# Side-chain swaps in a minibinder against an SMI1/KNR4 family protein

The target is an SMI1/KNR4 family protein from Gammaproteobacteria: MLDFFDASEKVSDDAIKVLESFIGASLPEDYYVFLSSKGGGYPQPDCFRFMNEDEGSSIQRFYGLNRSDDYDLVRKLKTYSNRIPSESIPVACDPGGNQICLMIRGKNRGKIYFLDHEFESEYDPAIPNEFNMKLISNSFTEFINGFYDLEV

The starting binder has 90 residues: MLSVEELLEFAKDLLISFAKAKKQFKNYTEKEQKQVLDLAELVSILYIQVKEIRKAGDLSEEAKEILADATTVLKKIEDELKEFEKEVNQ

Backbone model:
């Protein structure tokens, strides 16, 4: 069972519709439901793997709405607006400052990707590329259902 | 005096130590949960700052001060984690 700690307060559908207007796209439905009910926080278990790989990372925080701390989603959208593809939004970070990104437009809409902080500047903001984004999951639901505990 | 590379390795090892401590997260009190998350976050912030200095090749006096401050704070955080672990394990 996945638990979230330090979660945001529940937000209205109107608040999320304002967010979608700011972004210029509708959110994938599974992420919309997550954002409206939990809105962020620290998950337990917190580890994930890249798709079809043994390597992965862990979640420091999922971003949420109306937060006063560094995990406010709108603040992160502004921070990364010129640093990640316009087809994606950052939805979480790991302890190394790497971003977990949700694709909101295009053929990969709904998929979850990992952006290594070291490769942000090599990145064409118009088109994501395989050198700086790794596929984690085909959907937000698949992503959060795959968390596991660090064994060592 | 830690080099940039030694400082990065120290911060990385400390993040690993926090990952291990977080395995017991559900068993901590709310106060302990906040403490472990806050300390791990500060390590993450300092780790990112030091990585950015290395990437830029920044040799300015400002960068040197940031590295010295990070060394001091990371050593304090290591001590706080050791004390935290003693308290939660009795």
């Amino acid at each position: 069972m996945l638990d979230f700690f330090d979660a945001s307060e529940k937000v209205s559908d109107d608040a999320i519709k304002v967010l979608e207007s700011f972004i210029g796209a509708s959110l994938p439905e599974d992420y919309y439901v997550f954002l409206s009910s939990k809105g962020g926080g620290y998950p337990q278990p917190d580890c994930f793997r890249f798709m079809n790989e043994d390597e992965g990372s862990s979640i420091q925080r999922f971003y949420g709405l109306n937060r006063s701390d560094d995990y406010d989603l709108v603040r992160k959208l502004k921070t990364y607006s010129n640093r990640i593809p316009s087809e994606s939004i950052p939805v979480a970070c790991d302890p190394g400052g790497n971003q977990i990104c949700l694709m909101i437009r295009g053929k990969n809409r709904g998929k979850i990707y990992f952006l290594d902080h070291e490769f942000e500047s090599e990145y064409d903001p118009a088109i994501p590329n395989e050198f700086n984004m790794k596929l984690i999951s085909n959907s937000f639901t698949e992503f959060i259902n795959g968390f596991y505990d660090l064994e060592v | 005096m830690l080099s940039v590379e030694e400082l990065l390795e120290f911060a990385k090892d400390l993040l690993i130590s926090f990952a291990k401590a977080k395995k017991q997260f559900k068993n901590y009190t709310e106060k302990e949960q906040k403490q472990v998350l806050d300390l791990a976050e500060l390590v993450s912030i300092l780790y990112i700052q030091v990585k950015e200095i290395r990437k830029a090749g920044d040799l300015s006096e400002e960068a040197k001060e940031i590295l010295a401050d990070a060394t001091t704070v990371l050593k304090k955080i290591e001590d706080e984690l050791k004390e935290f672990e003693k308290e939660v394990n009795q």

Binder helices 1 and 2 lie across the target's strands and loops. The site includes aromatic Phe5 and Tyr42, polar Gln60, Arg61 and Tyr71, the Pro95–Gly97 stretch, His117 and Glu118, and a tail around Leu150.

All structures and changes in binding here come from computation, not experiment. Each trial modifies the parent, the best design so far.

## Trial 1

Binder Leu37, which rests against target Tyr42 and Arg61, is swapped to Ser. Predicted affinity decreases sharply, and no reliable complex emerges. Serine is probably too small and polar to cover the tyrosine ring.

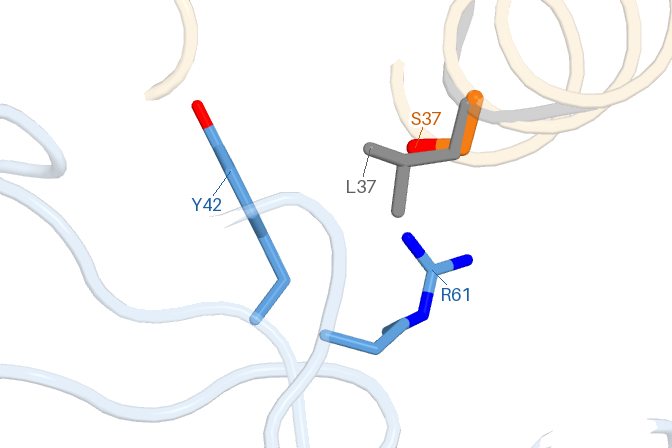
Leu37 to Ser on the parent's pose near Tyr42 and Arg61, with the old side chain gray, the new one orange and target residues blue. Dashes in these pictures mark polar contacts in a single prediction; the text goes by what most predictions agree on, which may be fewer bonds.

## Trial 2

The binder takes Lys23 to Trp, Leu37 to Trp and Glu41 to Leu. These residues contact target Leu150, Tyr42 with Arg61, and Tyr71, respectively. The variant is predicted to bind far worse, with its placement uncertain. Crowding or lost hydrogen bonds could be responsible.

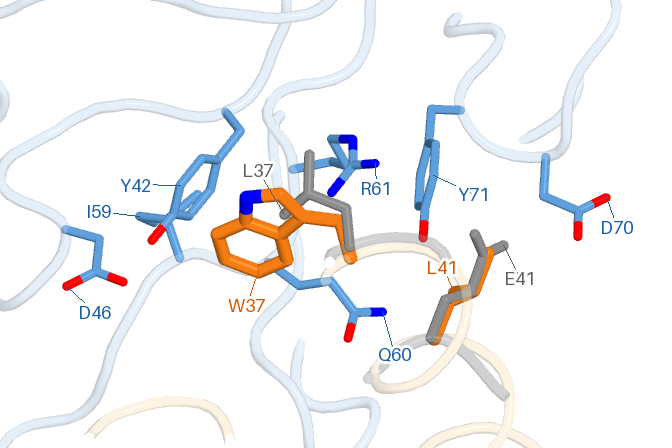
Leu37 to Trp and Glu41 to Leu on the parent's pose, near Tyr42, Arg61 and Tyr71.

## Trial 3

The binder swaps are Lys20 to Ser, Glu41 to Gln and Arg54 to Gln. Lys20 grazes the target's tail, Glu41 hydrogen-bonds to Tyr71, and Arg54 pairs with Glu118. Predicted affinity decreases steeply, leaving no dependable model. Losing the Arg54 salt bridge is one possible cause.

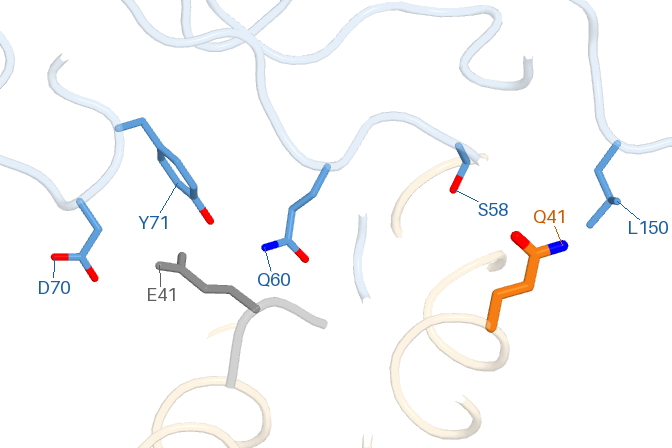
Glu41 to Gln on the parent's pose, near Gln60, Asp70 and Tyr71.

## Trial 4

This trial combines binder Glu41 to Trp, Ser44 to Met and Arg54 to Met. The old residues bond with target Tyr71, the Pro95 backbone and Glu118, respectively. The design is predicted to bind much worse and cannot be placed reliably. Three polar side chains turn hydrophobic together, so their effects are inseparable.

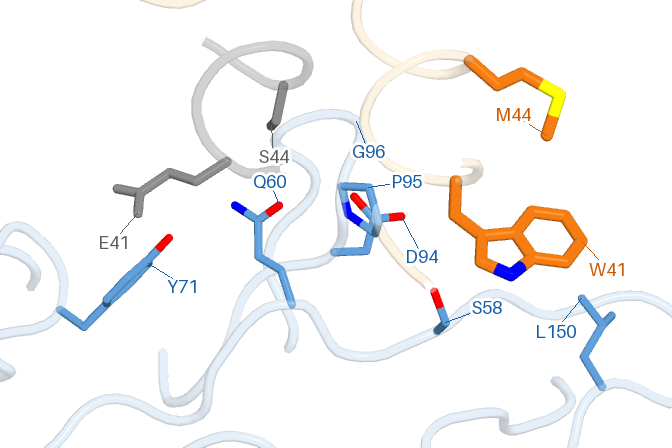
Glu41 to Trp and Ser44 to Met on the parent's pose, near Tyr71 and Pro95.

## Trial 5

Binder Lys23 goes to Glu, Leu37 to Ile and Glu52 to Asp. Lys23 bonds to the target's Leu150 backbone, Leu37 meets Tyr42 and Arg61, and Glu52 brushes His117. Predicted affinity decreases greatly, and the binding mode is unresolved. Glu23 might be repelled by the acidic tail, though either accompanying swap could matter.

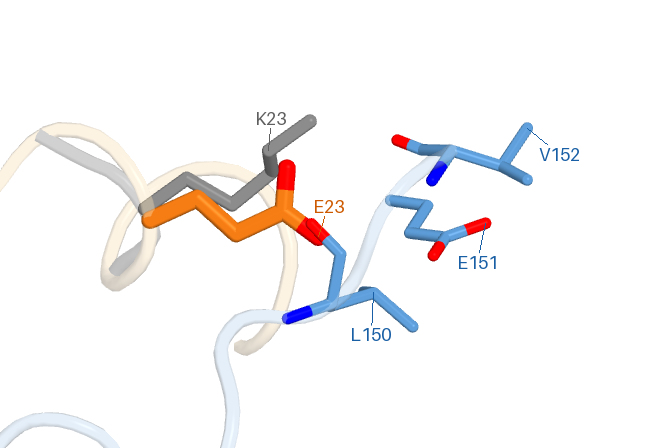
Lys23 to Glu on the parent's pose, near Leu150, Glu151 and Val152.

## Trial 6

Binder Leu15, lying against target Pro95, is swapped to Phe. Predicted affinity increases, and this becomes the parent. The ring touches both Pro95 and Gly96, plausibly because a flat aromatic face suits proline and exposed backbone. Elsewhere, binder Lys51 gains contact with His117, while Glu41 loses its hydrogen bond to Tyr71.

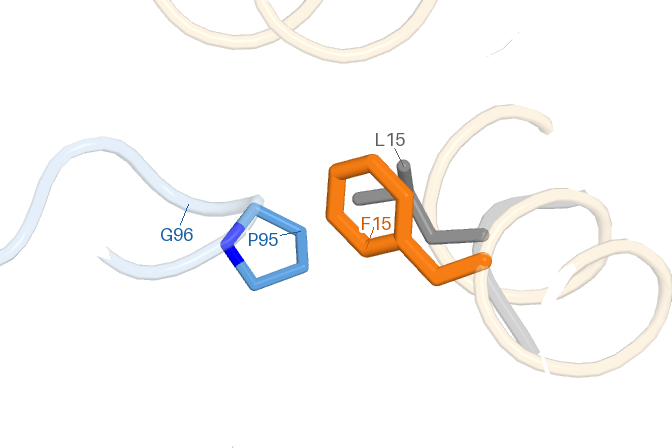
Leu15 to Phe beside Pro95 and Gly96.

## Trial 7

Binder Phe25, nestled against target Phe5, Tyr42 and Gln44, becomes Thr. The variant is predicted to bind far worse, with no trustworthy arrangement. Threonine likely offers too little nonpolar surface for this aromatic patch.

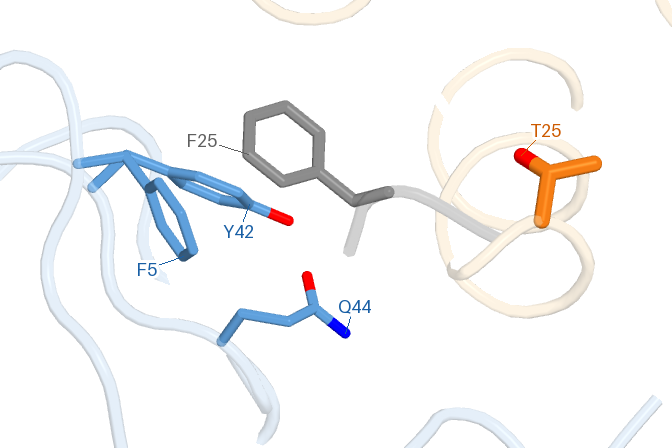
Phe25 to Thr on the parent's pose, near Phe5, Tyr42 and Gln44.

## Trial 8

The binder receives Phe25 to Leu, Glu41 to Lys and Lys51 to Arg. The old residues contact the target's aromatic patch, Tyr71, and Gly96 with His117, respectively. Predicted affinity is essentially unchanged, so the parent stays.

Leu25 retains Phe5 and Tyr42, Lys41 forms a salt bridge with Asp69, and Arg51 adds a hydrogen bond to His117. Losses, including binder Lys26's salt bridge to Asp3, may offset these gains.

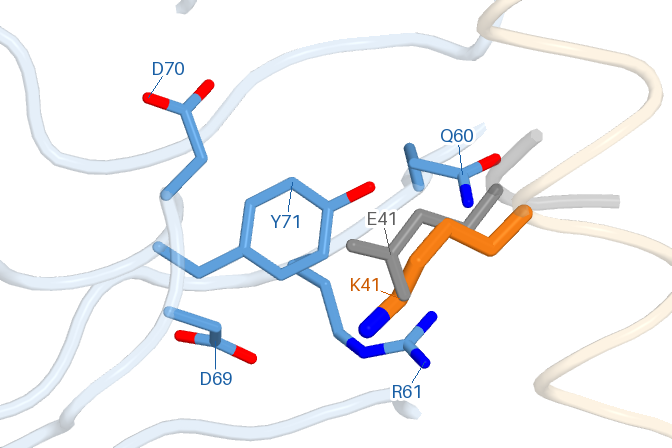
Glu41 to Lys near Arg61, Asp69 and Tyr71.

## Trial 9

Binder Lys20, touching target Val152, is swapped to Arg. The design is predicted to bind about as well as the parent and is not kept. Arginine finds no lasting partner, suggesting that the original contact contributes little.

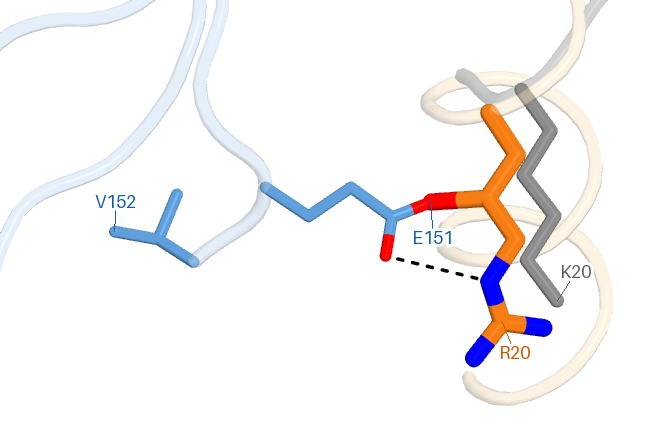
Lys20 to Arg near Glu151 and Val152.

## Trial 10

Binder Lys26 goes to His. The lysine bonds to the target's Met1 backbone, pairs with Asp3 and touches Gln44. Predicted affinity holds about level, and the parent stays. Histidine keeps only Gln44, while binder Glu41 and Ser44 gain hydrogen bonds to Tyr71 and Gln60. The salt bridge appears dispensable.

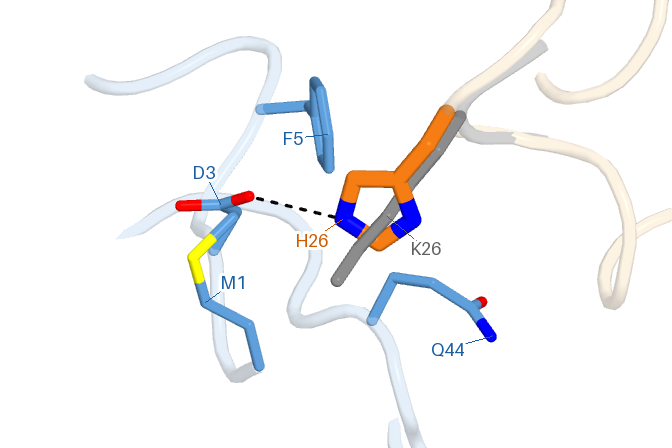
Lys26 to His near Met1, Asp3 and Gln44.

## Trial 11

Binder Lys51, which bonds to the target's Gly96 backbone and leans on His117, becomes Asn. Predicted affinity decreases. Asparagine loses both contacts and only skims Glu118, so in this parent it seems to find no replacement partner.

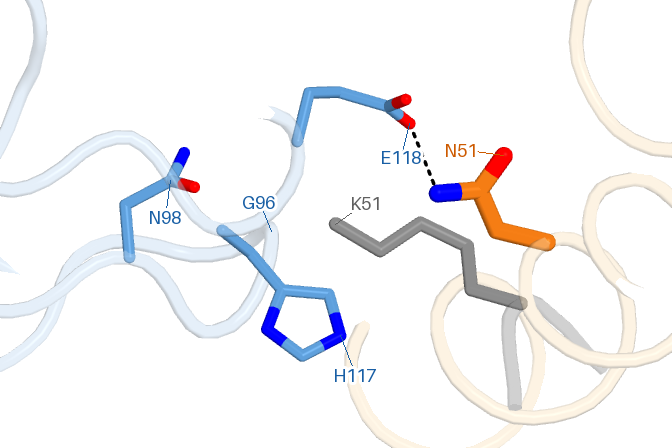
Lys51 to Asn near Gly96, His117 and Glu118.

## Trial 12

Binder Phe25, against target Phe5, Tyr42 and Gln44, is swapped to Gly. The variant is predicted to bind much worse, and its position is uncertain. Removing the side chain probably uncovers the aromatic patch and may loosen helix 1.

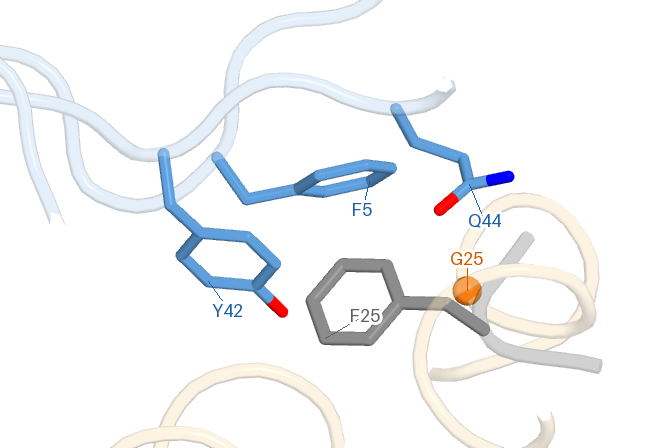
Phe25 to Gly near Phe5, Tyr42 and Gln44.

## Trial 13

Binder Lys23, hydrogen-bonded to the target's Leu150 backbone, goes to Gln. Predicted affinity increases, giving a new parent that carries Phe15 and Gln23. Glutamine keeps the bond and adds contact with Asp149, so a neutral amide may fit the tail better. Binder Ser44 also gains a hydrogen bond to Gln60, although Phe15 loses contact with Gly96.

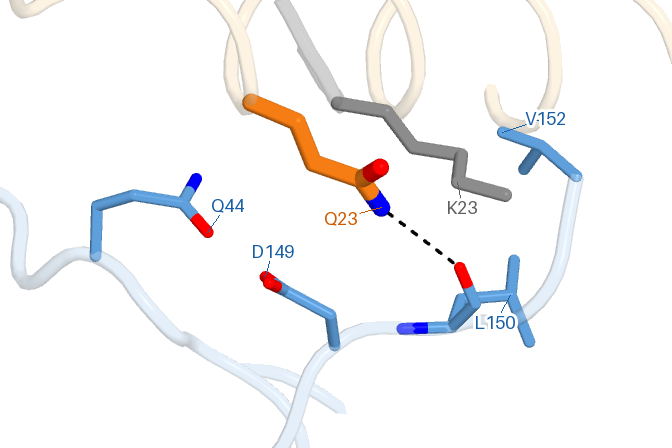
Lys23 to Gln beside Asp149 and Leu150.

## Trial 14

The binder swaps are Phe25 to Ser, Leu37 to Asp and Ala40 to Asn. The first two residues share target Tyr42, while Ala40 lightly touches Gln60. Predicted affinity decreases sharply, without a credible complex. Making both hydrophobic positions polar is the likely cause, consistent with trials 1 and 7.

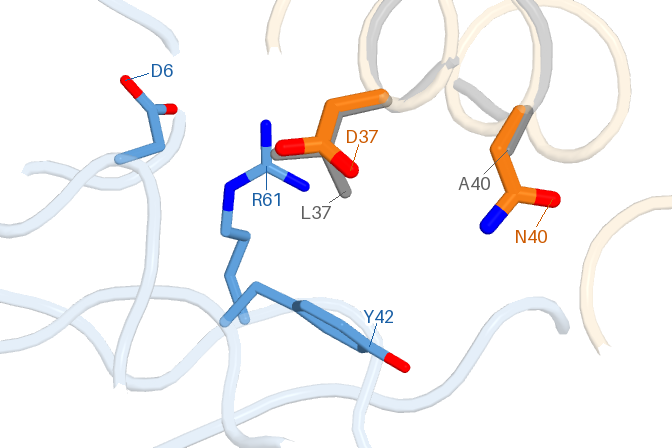
Leu37 to Asp and Ala40 to Asn on the parent's pose, near Asp6, Tyr42 and Arg61.

## Trial 15

Binder Glu41 goes to Gln, Glu52 to Ala and Lys55 to Leu. Glu41 rests on target Tyr71, Glu52 hydrogen-bonds to His117, and Lys55 grazes Glu118. The design is predicted to bind far worse, with no settled placement. Both variants containing Gln41 fare poorly, but neither isolates it.

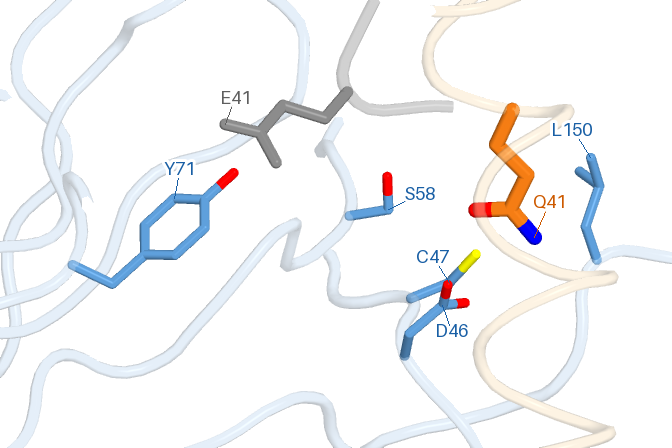
Glu41 to Gln on the parent's pose, near Ser58 and Tyr71.

## Trial 16

This trial joins binder Ile16 to Lys, Gln23 to Lys and Val73 to Ala. Ile16 brushes target Val152, Gln23 holds Asp149 and Leu150, and Val73 makes no lasting target contact. Predicted affinity decreases. Lys23 touches only Val152, while Lys16 and Ala73 have no stable partners. Undoing the swap from trial 13 may explain part of the loss.

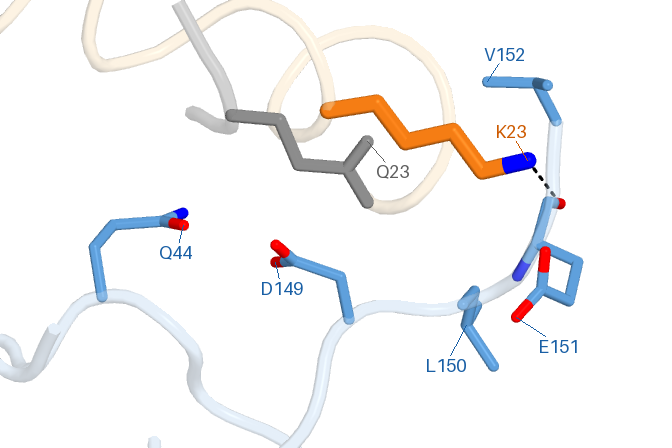
Gln23 to Lys near Asp149, Leu150 and Val152.

## Trial 17

The binder takes Phe25 to Leu, Glu41 to Asp and Lys51 to Asn. The old residues contact target Phe5 with Tyr42, Tyr71, and the Gly96 backbone, respectively. The variant is predicted to bind better and becomes the parent.

Leu25 keeps both aromatic partners. Asp41 hydrogen-bonds to Gln60 and Tyr71 and forms a salt bridge with Arg61, suggesting that the shorter acid fits this polar cluster. Asn51 now bonds to His117 and Glu118, and binder Lys55 also engages that loop. Asn51 alone lowers predicted affinity in trial 11, so context seems to matter, and no single swap can take the credit.

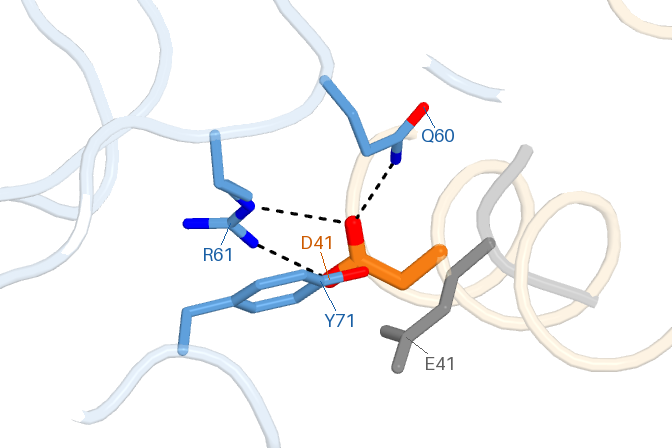
Glu41 to Asp beside Gln60, Arg61 and Tyr71.

## What the target wants from a binder

The best design carries Phe15, Gln23, Leu25, Asp41 and Asn51: MLSVEELLEFAKDLFISFAKAKQQLKNYTEKEQKQVLDLADLVSILYIQVNEIRKAGDLSEEAKEILADATTVLKKIEDELKEFEKEVNQ

It is predicted to bind far better than the starting design, and its interface is modelled with confidence.

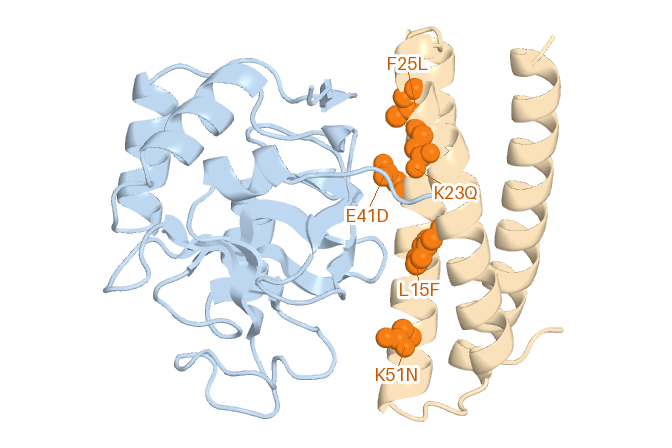
The final complex, with the target pale blue, the binder pale orange and the changed side chains as orange spheres.

The predictions favor substantial hydrophobic side chains over target Phe5 and Tyr42: Leu or Phe at binder position 25, and Leu at 37. They also favor an aromatic ring at 15 against Pro95, and glutamine at 23 against Asp149 and the Leu150 backbone.

Along helix 2, the preferred combination places Asp41 among target Gln60, Arg61 and Tyr71, with Asn51 at His117 and Glu118. Binder Ser44, Tyr47 and Ile48 cover Pro95–Gly97, and Arg54 pairs with Glu118, though none of these four is tested alone. Positions 20 and 26 each tolerate the one alternative tried.

The clearest thing to avoid is a small or polar residue at 25 or 37. The predictions also disfavor introducing Asn51 by itself, or replacing several polar interface residues with hydrophobic ones at once.